An aspartate on a strand of the target, flanked by other acidic side chains and close to a leucine-rich helix, marks this binding site. The target is a polymerase nucleotidyl transferase domain-containing protein from Spirochaetota, and the binder is a nanobody. All structures and binding effects here come from prediction, not experiment.

Target sequence: MDAFEKIRYNGIKIDKETITVIARKYGIKELSVFGSSIRDDFNENSDIDFLVVFDSSKEISLFDLLEIEQYFEDKLGRRVDLVEADGLVNPIRKKEILNTKMVLYVA

Starting nanobody: EVQLVESGGGLVQAGGSLRLFCAASGFTFGPYKTAWLRQAPGKRREWVALINRHEYILYADSVKDRFTISRDNAKNTVSLQMNSLKPEDTAIYFCAREQRPGTWLWGQGTQVTVSS

The predicted pose of the binder on its target:
Amino acid sequence: MDAFEKIRYNGIKIDKETITVIARKYGIKELSVFGSSIRDDFNENSDIDFLVVFDSSKEISLFDLLEIEQYFEDKLGRRVDLVEADGLVNPIRKKEILNTKMVLYVA
Amino acid sequence: EVQLVESGGGLVQAGGSLRLFCAASGFTFGPYKTAWLRQAPGKRREWVALINRHEYILYADSVKDRFTISRDNAKNTVSLQMNSLKPEDTAIYFCAREQRPGTWLWGQGTQVTVSS
């Protein structure tokens, strides 16, 4: 089951065109979902977690990250946490996220 | 009742250090996105640092490598270690927690004054 089918099953409705708009604006190379968004325990109180890889030539500010999060929050109506692997401080958590993510978008 | 209380502000010489603390009442920090913001006299409030529930951390460029945000889930506190302070860091510092998309719960703030 691909990532779009999985999150749609959980009631998360977003298409590739919507992702492409923000990805081109901020130089997103890869966008994935992880956490409860791709599990059977997802519910109306669950946040949506995205793992992002930016183009290596891009320097993303805190303001840029908050704008990307707001974009997705507006489209999805839920709290969104955007995460880069290099910003994760817990190596066990980092490995778990990287091993369980499902890719939505590749530039 | 859900509340955030900042502490640790004060007067410090340029080049000095200060550690701010944010204590939560009525909730635990772990599941929430938490940020530090600051507002200098006559300026708009600006984002300083952010930590989300996955411990992903980002800083404003102006404070990167000088400030460190951390969360202690056992003590239920978020802190901001501020090193190499400059007069332009003078501001009221606020702790904030995301309440719902685009909406934040704020503390009363703590004053930091950096003298030359």

Numbering is sequential along each chain, with no antibody scheme. That aspartate is the target's Asp81, and the binder's Lys33 (CDR1) and Arg53 (CDR2) both form salt bridges with it. The binder's Trp47, Leu50 and Leu58 lie against the leucines of the helix. Each mutant is compared with its parent sequence, the best design up to that point.

## Tyr32 and Pro101

Does a mutant with Tyr32 to Leu and Pro101 to Phe at least match the parent sequence? No, its predicted binding falls far short.

In CDR1, Tyr32 rests against the target's Arg79, which leucine hardly reaches. In CDR3, Pro101 meets the target's Glu73, Arg78 and Arg79, whereas phenylalanine lies against Gly77 and Arg78. Both mutations loosen the hold on Arg79, which may explain the loss.

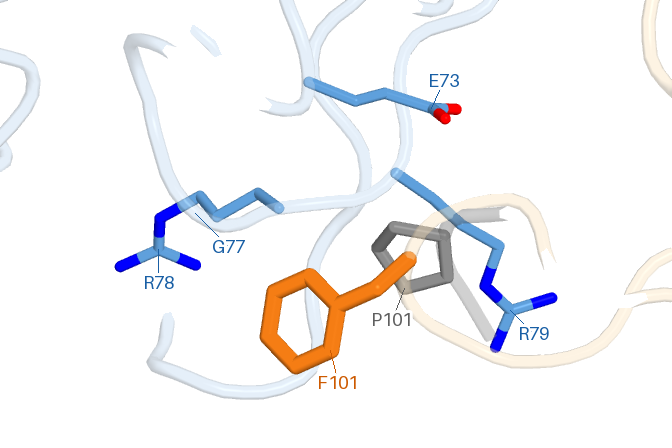
Pro101 to Phe, with the old side chain gray, the new one orange, and the target's Glu73, Gly77, Arg78 and Arg79 blue. Dashes in these pictures mark polar contacts in a single prediction; only those that persist from model to model count as bonds in the text.

## Asn52 and Arg53

Should Asn52 to Phe with Arg53 to His count as a gain of binding? No, the prediction is a large loss.

In CDR2, Asn52 hydrogen-bonds to the backbone of the target's Leu82, and Arg53 pairs with the target's Asp47, Asp49 and Asp81. The mutant cannot be placed reliably on the target. Phenylalanine's bulk or histidine's weak charge could be responsible.

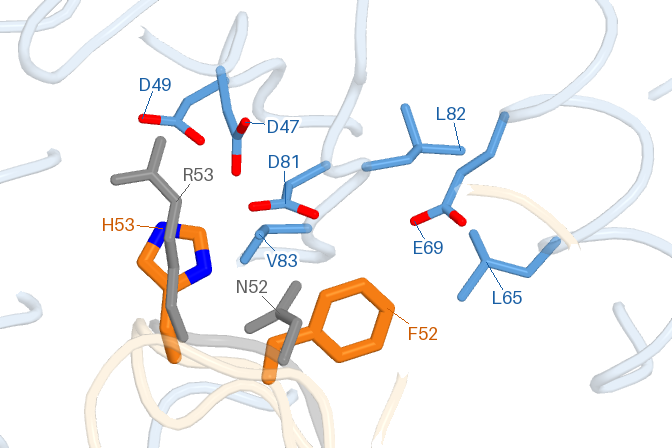
Asn52 to Phe and Arg53 to His, near the target's Asp47, Asp49, Asp81 and Leu82.

## Valine at 53

Does Arg53 to Val gain or lose affinity? It is predicted to lose a great deal.

Valine gives up the salt bridges and only grazes the target's Asp81. The binder's neighbouring Asn52 also loses its contacts with the target's Asp81 and Leu82. A positive charge among the aspartates seems to anchor this part of CDR2.

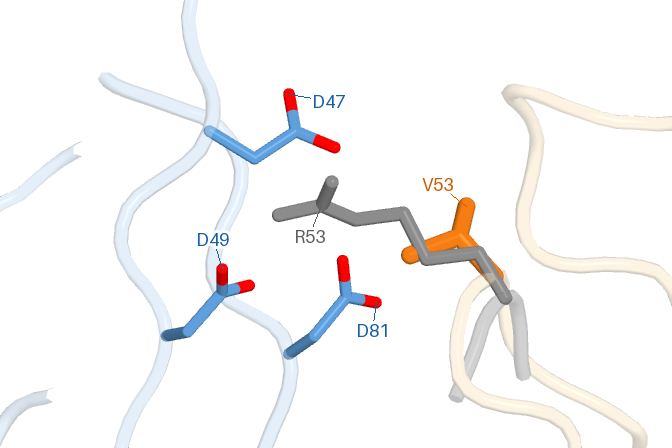
Arg53 to Val, beside the target's Asp47, Asp49 and Asp81.

## Lys33 and Tyr59

Is the binder improved by Lys33 to Asn with Tyr59 to Phe? It appears not; modelled binding worsens sharply.

Lys33 forms salt bridges with the target's Glu69 and Asp81 and a hydrogen bond to its Val80 backbone. Tyr59, in CDR2, just brushes the target's Leu62. No dependable complex emerges. The lost charge is the likelier cause, though the pair does not isolate it.

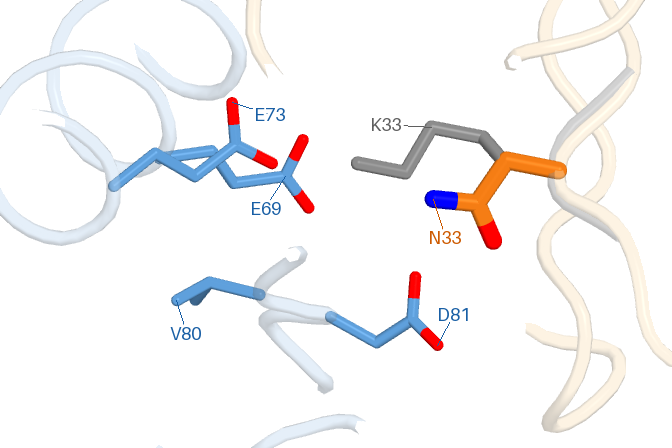
Lys33 to Asn, laid onto the parent's pose, with the target's Glu69, Glu73, Val80 and Asp81.

## Ile57

Does Ile57 to Asn help, hurt or do nothing? It hurts predicted binding.

This CDR2 isoleucine lightly touches Gly87 of the target, and asparagine keeps no stable contact. So faint an interaction does not readily explain the loss.

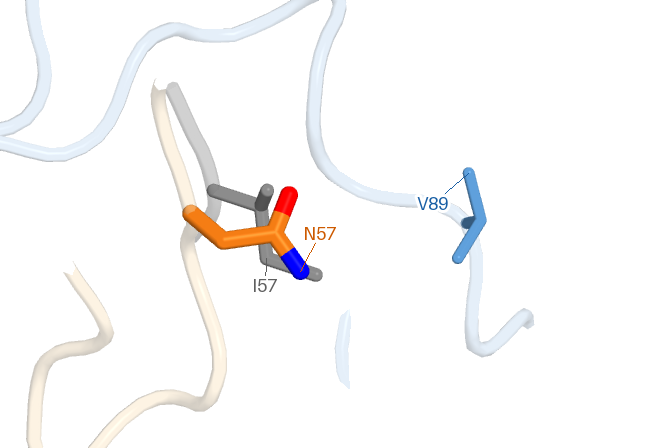
Ile57 to Asn, beside the target's Val89.

## Glu55 and Arg100

Is Glu55 to Asp with Arg100 to His a gain, a loss or a wash? It is roughly a wash in the prediction, and neither mutation is kept.

Glu55, in CDR2, skims the target's Gly87, Val89 and Asn90, and the shorter aspartate makes no lasting contact. In CDR3, arginine and histidine alike only graze the target's Arg79. Both positions appear peripheral in this pose.

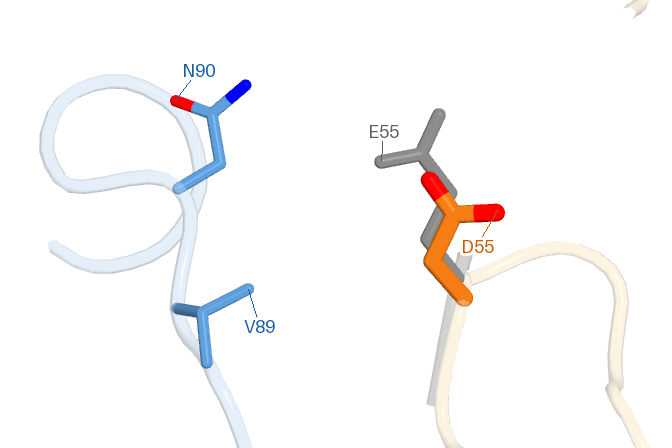
Glu55 to Asp, near the target's Val89 and Asn90.

## Leucine at 53

Is the Arg53 to Leu mutant at least as good as the parent sequence? No, its computed binding is far weaker.

Arginine's salt bridges to the target's aspartates are impossible for leucine, and the mutant finds no convincing placement. As with valine, a hydrocarbon probably leaves the clustered negative charges uncompensated.

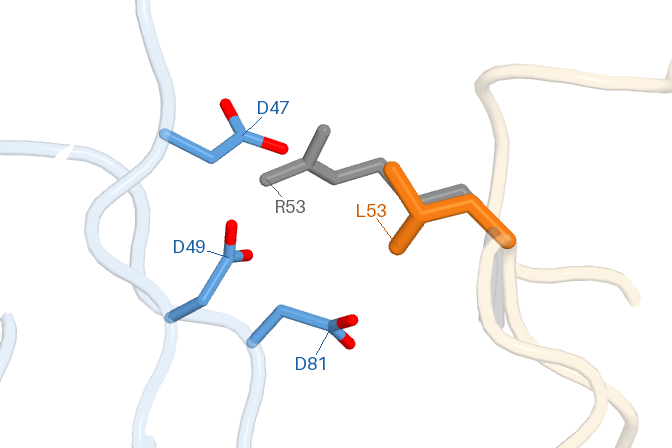
Arg53 to Leu, with the target's Asp47, Asp49 and Asp81.

## Arg53 and Leu58

Is Arg53 to Lys with Leu58 to Ile a gain-of-binding mutant? Yes, it gains predicted binding, and both mutations enter the parent sequence.

Lysine keeps salt bridges to the target's Asp47 and Asp49 and packs against Asp47, though it lacks the bridge to Asp81 here. Further along CDR2, Ile58 meets the target's Leu62 and Leu65 just as leucine does. The retained charge probably explains why lysine is tolerated, but neither mutation can claim the gain alone.

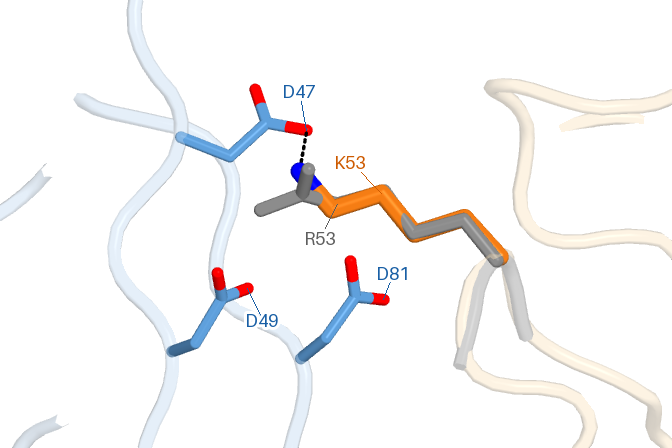
Arg53 to Lys, among the target's Asp47, Asp49 and Asp81.

## Pro31 and Leu50

Which way does affinity move with Pro31 to Lys and Leu50 to Val? It is expected to fall.

Position 31, in CDR1, only skirts the target's Asp47 and Arg79 with either side chain. Leu50, in CDR2, spans the target's Leu62 and Leu66, while valine reaches only Leu62. Thinner hydrophobic packing is a plausible cause, as is losing proline's stiffness.

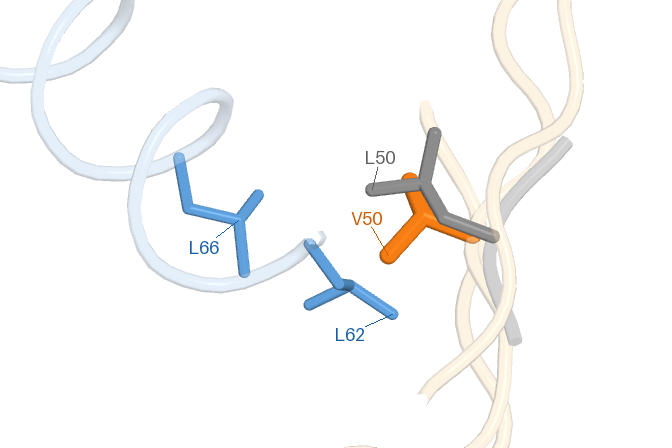
Leu50 to Val, by the target's Leu62 and Leu66.

## Asn52 and Arg100

Do Asn52 to Arg and Arg100 to Ser improve the binder? Apparently not; predicted binding becomes much worse.

Asn52 fits against the target's Asp81 and bonds to its Leu82 backbone, while Arg100 has only marginal contact. The mutant has no trustworthy pose. Arginine may be too large for position 52, even with acidic neighbours, although the serine could contribute.

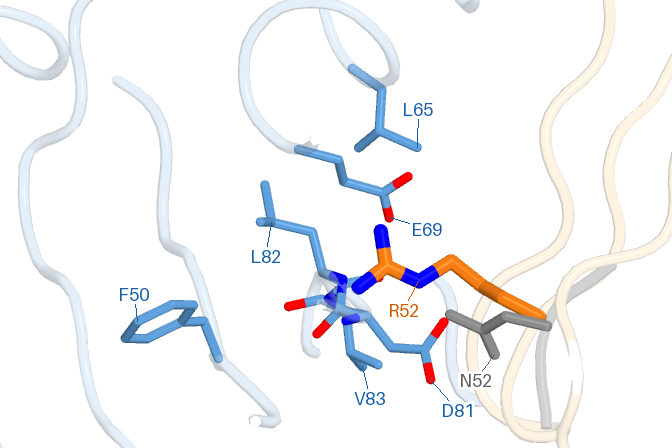
Asn52 to Arg, laid onto the parent's pose, with the target's Leu65, Glu69, Asp81 and Leu82.

## Lys33 and Pro101

How does Lys33 to Phe with Pro101 to Gly rate: helpful, harmful or neutral? It is very harmful to modelled binding.

In the current parent sequence, Lys33 pairs with the target's Glu69, Glu73 and Asp81, and Pro101 rests on the target's Glu73, Arg78 and Arg79. The mutant does not settle into a clear complex. An uncharged ring among acids and a more flexible CDR3 could each be costly.

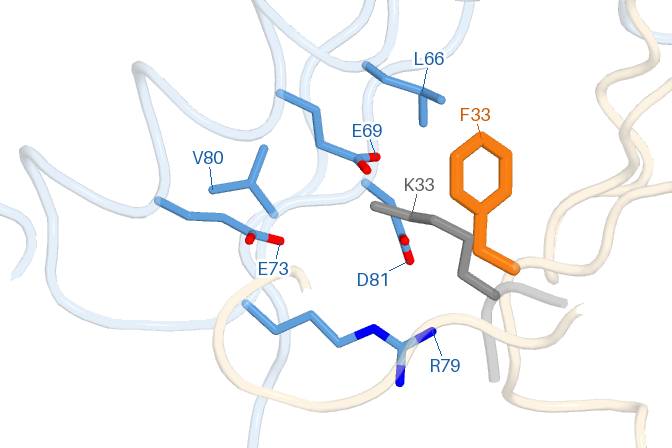
Lys33 to Phe, near the target's Leu66, Glu69, Glu73 and Asp81.

## Pro31 and Asn52

What about Pro31 to Glu with Asn52 to His: gain, loss or wash? The computed result is a heavy loss.

The binder's placement becomes uncertain. Glutamate would put a negative charge where proline brushes the target's Asp47, and histidine may disturb asparagine's bond to the target's Leu82 backbone. Every mutant with a larger residue at 52 fares badly, but each carries a second mutation.

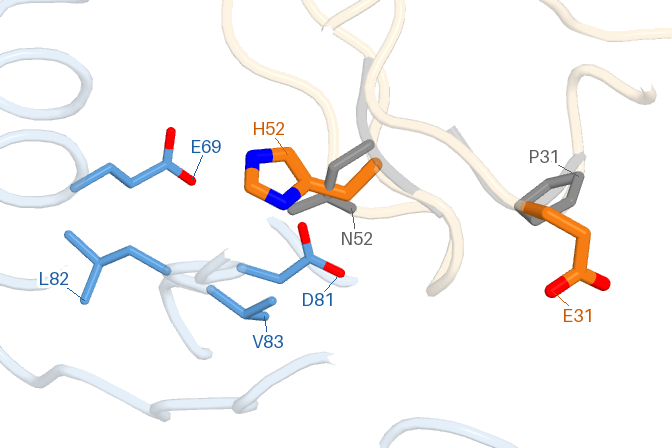
Asn52 to His and Pro31 to Glu, with the target's Glu69, Asp81, Leu82 and Val83.

## Tyr59 and Pro101

Does Tyr59 to Lys with Pro101 to Arg keep up with the parent sequence? No, it falls short in predicted binding.

Position 59 remains at the edge of the target's Leu62. Arg101 trades proline's contacts with the target's Glu73, Arg78 and Arg79 for Gly77. The binder's Ile57 gains a backbone hydrogen bond to the target's Gly87, but Lys33 loses its bridge to the target's Glu73, and the binder's Glu98 comes near the like-charged Asp81. Extra positive charge seems of little use without a partner.

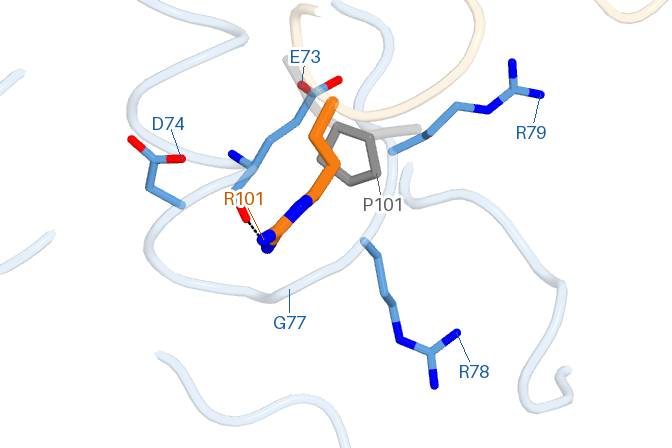
Pro101 to Arg, near the target's Glu73, Gly77, Arg78 and Arg79.

## Glu55 and Tyr56

Do Glu55 to Pro and Tyr56 to Thr amount to a gain of binding? No, a large loss is predicted.

Glu55 is peripheral, but its CDR2 neighbour Tyr56 lies across the target's Leu65, Val83, Glu84 and Gly87 and hydrogen-bonds to Glu84. The mutant lacks a reliable pose. Threonine is probably too small to cover that surface, and proline may also distort the loop.

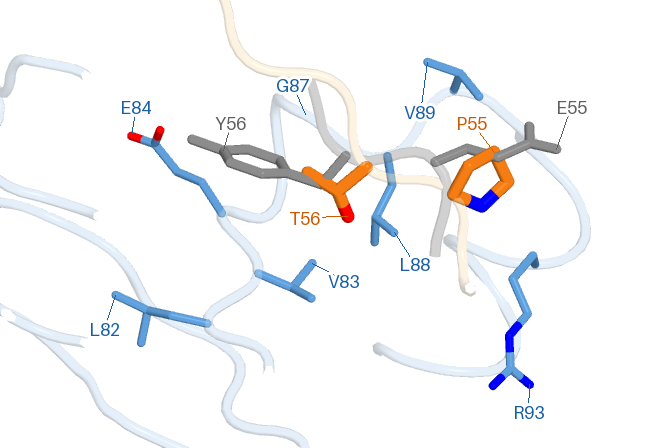
Tyr56 to Thr and Glu55 to Pro, with the target's Val83, Glu84, Gly87 and Arg93.

## Tyr56 and Gly102

Does affinity rise or fall with Tyr56 to Arg and Gly102 to His? It falls steeply in the prediction.

No credible complex forms in the model. Arginine is long, but may be a poor substitute for the ring against the target's Leu65 and Val83. In CDR3, histidine could also upset the hydrogen bond from Gly102's backbone to the target's Glu73.

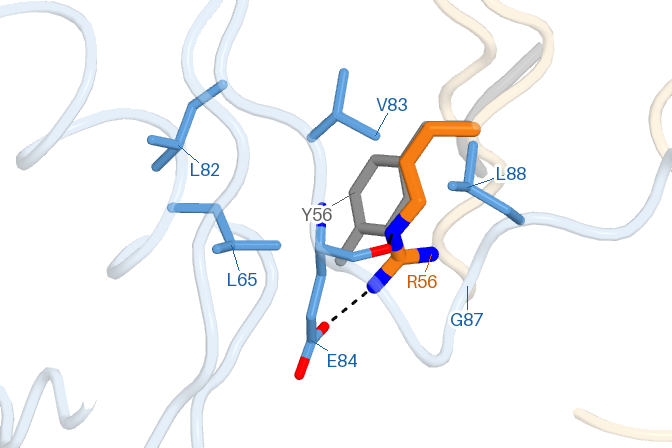
Tyr56 to Arg, beside the target's Leu65, Val83, Glu84 and Gly87.

## Arginine at 33

Is the binder improved by Lys33 to Arg? It appears not; computed binding is far worse.

The charge stays, yet the mutant cannot be positioned with confidence. Lysine's compact tip sits among the target's Glu69, Glu73, Asp81 and Val80 backbone, where arginine's broad, flat group presumably fits poorly. This single mutation suggests that charge alone is not enough here.

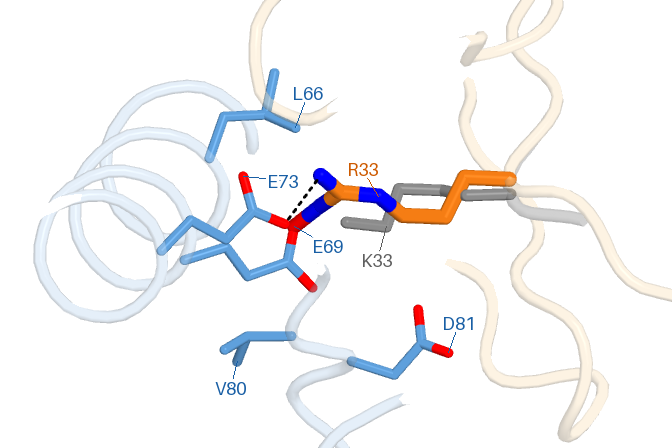
Lys33 to Arg, with the target's Glu69, Glu73, Val80 and Asp81.

## Glu98 and Gly102

Does Glu98 to Pro with Gly102 to Thr help, hurt or change nothing? It helps predicted binding, and both CDR3 mutations join the parent sequence.

Glu98 touches the target's Arg79 but sits near its negatively charged Glu73. Proline instead packs against the target's Leu66. Thr102 has no stable contact, giving up glycine's backbone bond to Glu73.

Other contacts shift too. The binder's Lys33 loses Glu73 and gains Leu66, its Trp47 and Leu50 leave Leu66, and Trp47 picks up the target's Ser61 and Phe63. Relief of charge repulsion may drive the gain, but the two mutations are not tested apart.

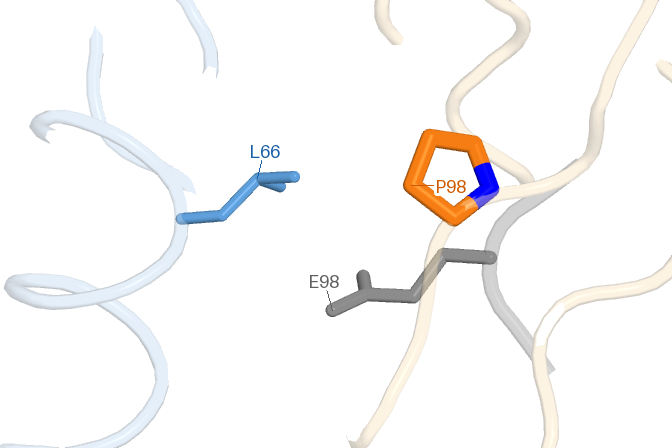
Glu98 to Pro, with the old binder laid onto the new pose beside the target's Leu66.

## Asparagine at 100

Is Arg100 to Asn a gain, a loss or a wash? It is a predicted gain, and the mutation is kept.

In the rearranged interface, Arg100 leans on the target's Gln70 and forms a salt bridge with its Asp74. Asparagine only brushes Leu66 and Gln70, and the binder's Lys33 loses its bond to the target's Val80 backbone. However, Pro101 now meets the target's Gln70, and Trp104 the target's Leu62. The smaller residue may let CDR3 settle against the helix.

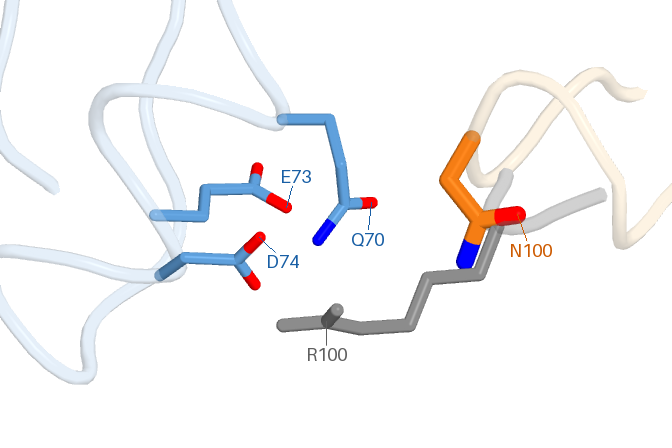
Arg100 to Asn, near the target's Gln70, Glu73 and Asp74.

## What the target favors

The best design carries Arg53 to Lys, Leu58 to Ile, Glu98 to Pro, Arg100 to Asn and Gly102 to Thr. Its modelled interface is confident, and its predicted binding is far better than the starting nanobody's.

Final sequence: EVQLVESGGGLVQAGGSLRLFCAASGFTFGPYKTAWLRQAPGKRREWVALINKHEYIIYADSVKDRFTISRDNAKNTVSLQMNSLKPEDTAIYFCARPQNPTTWLWGQGTQVTVSS

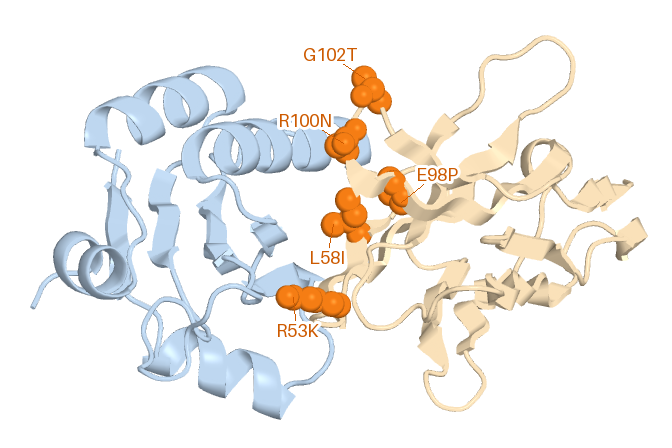
The final complex, with the target pale blue, the binder pale orange and the side chains that differ from the start as orange spheres.

The predictions favor well-placed positive charges facing the target's acids. The binder's Lys33 pairs with the target's Glu69 and Asp81, and even arginine does not replace it. Position 53 accepts arginine or lysine, with lysine bridging the target's Asp47 and Asp81 in the final design.

Along the target's strands, they favor keeping the binder's small, polar Asn52 and aromatic Tyr56, although that evidence comes from paired mutations. The binder's His54, never varied, adds packing and a hydrogen bond to the target's Asp49. Against the helix bearing the target's Leu62, Phe63 and Leu66, they favor a hydrophobic surface, supplied by the binder's Trp47, Leu50, Ile58, Pro98, Pro101 and Trp104.

In the binder, the predictions argue against hydrophobic residues at 53 and asparagine at 57. More tentatively, they discourage bulk at 52 or 101, a shorter side chain at 50, and a negative charge at 98 beside the target's acids.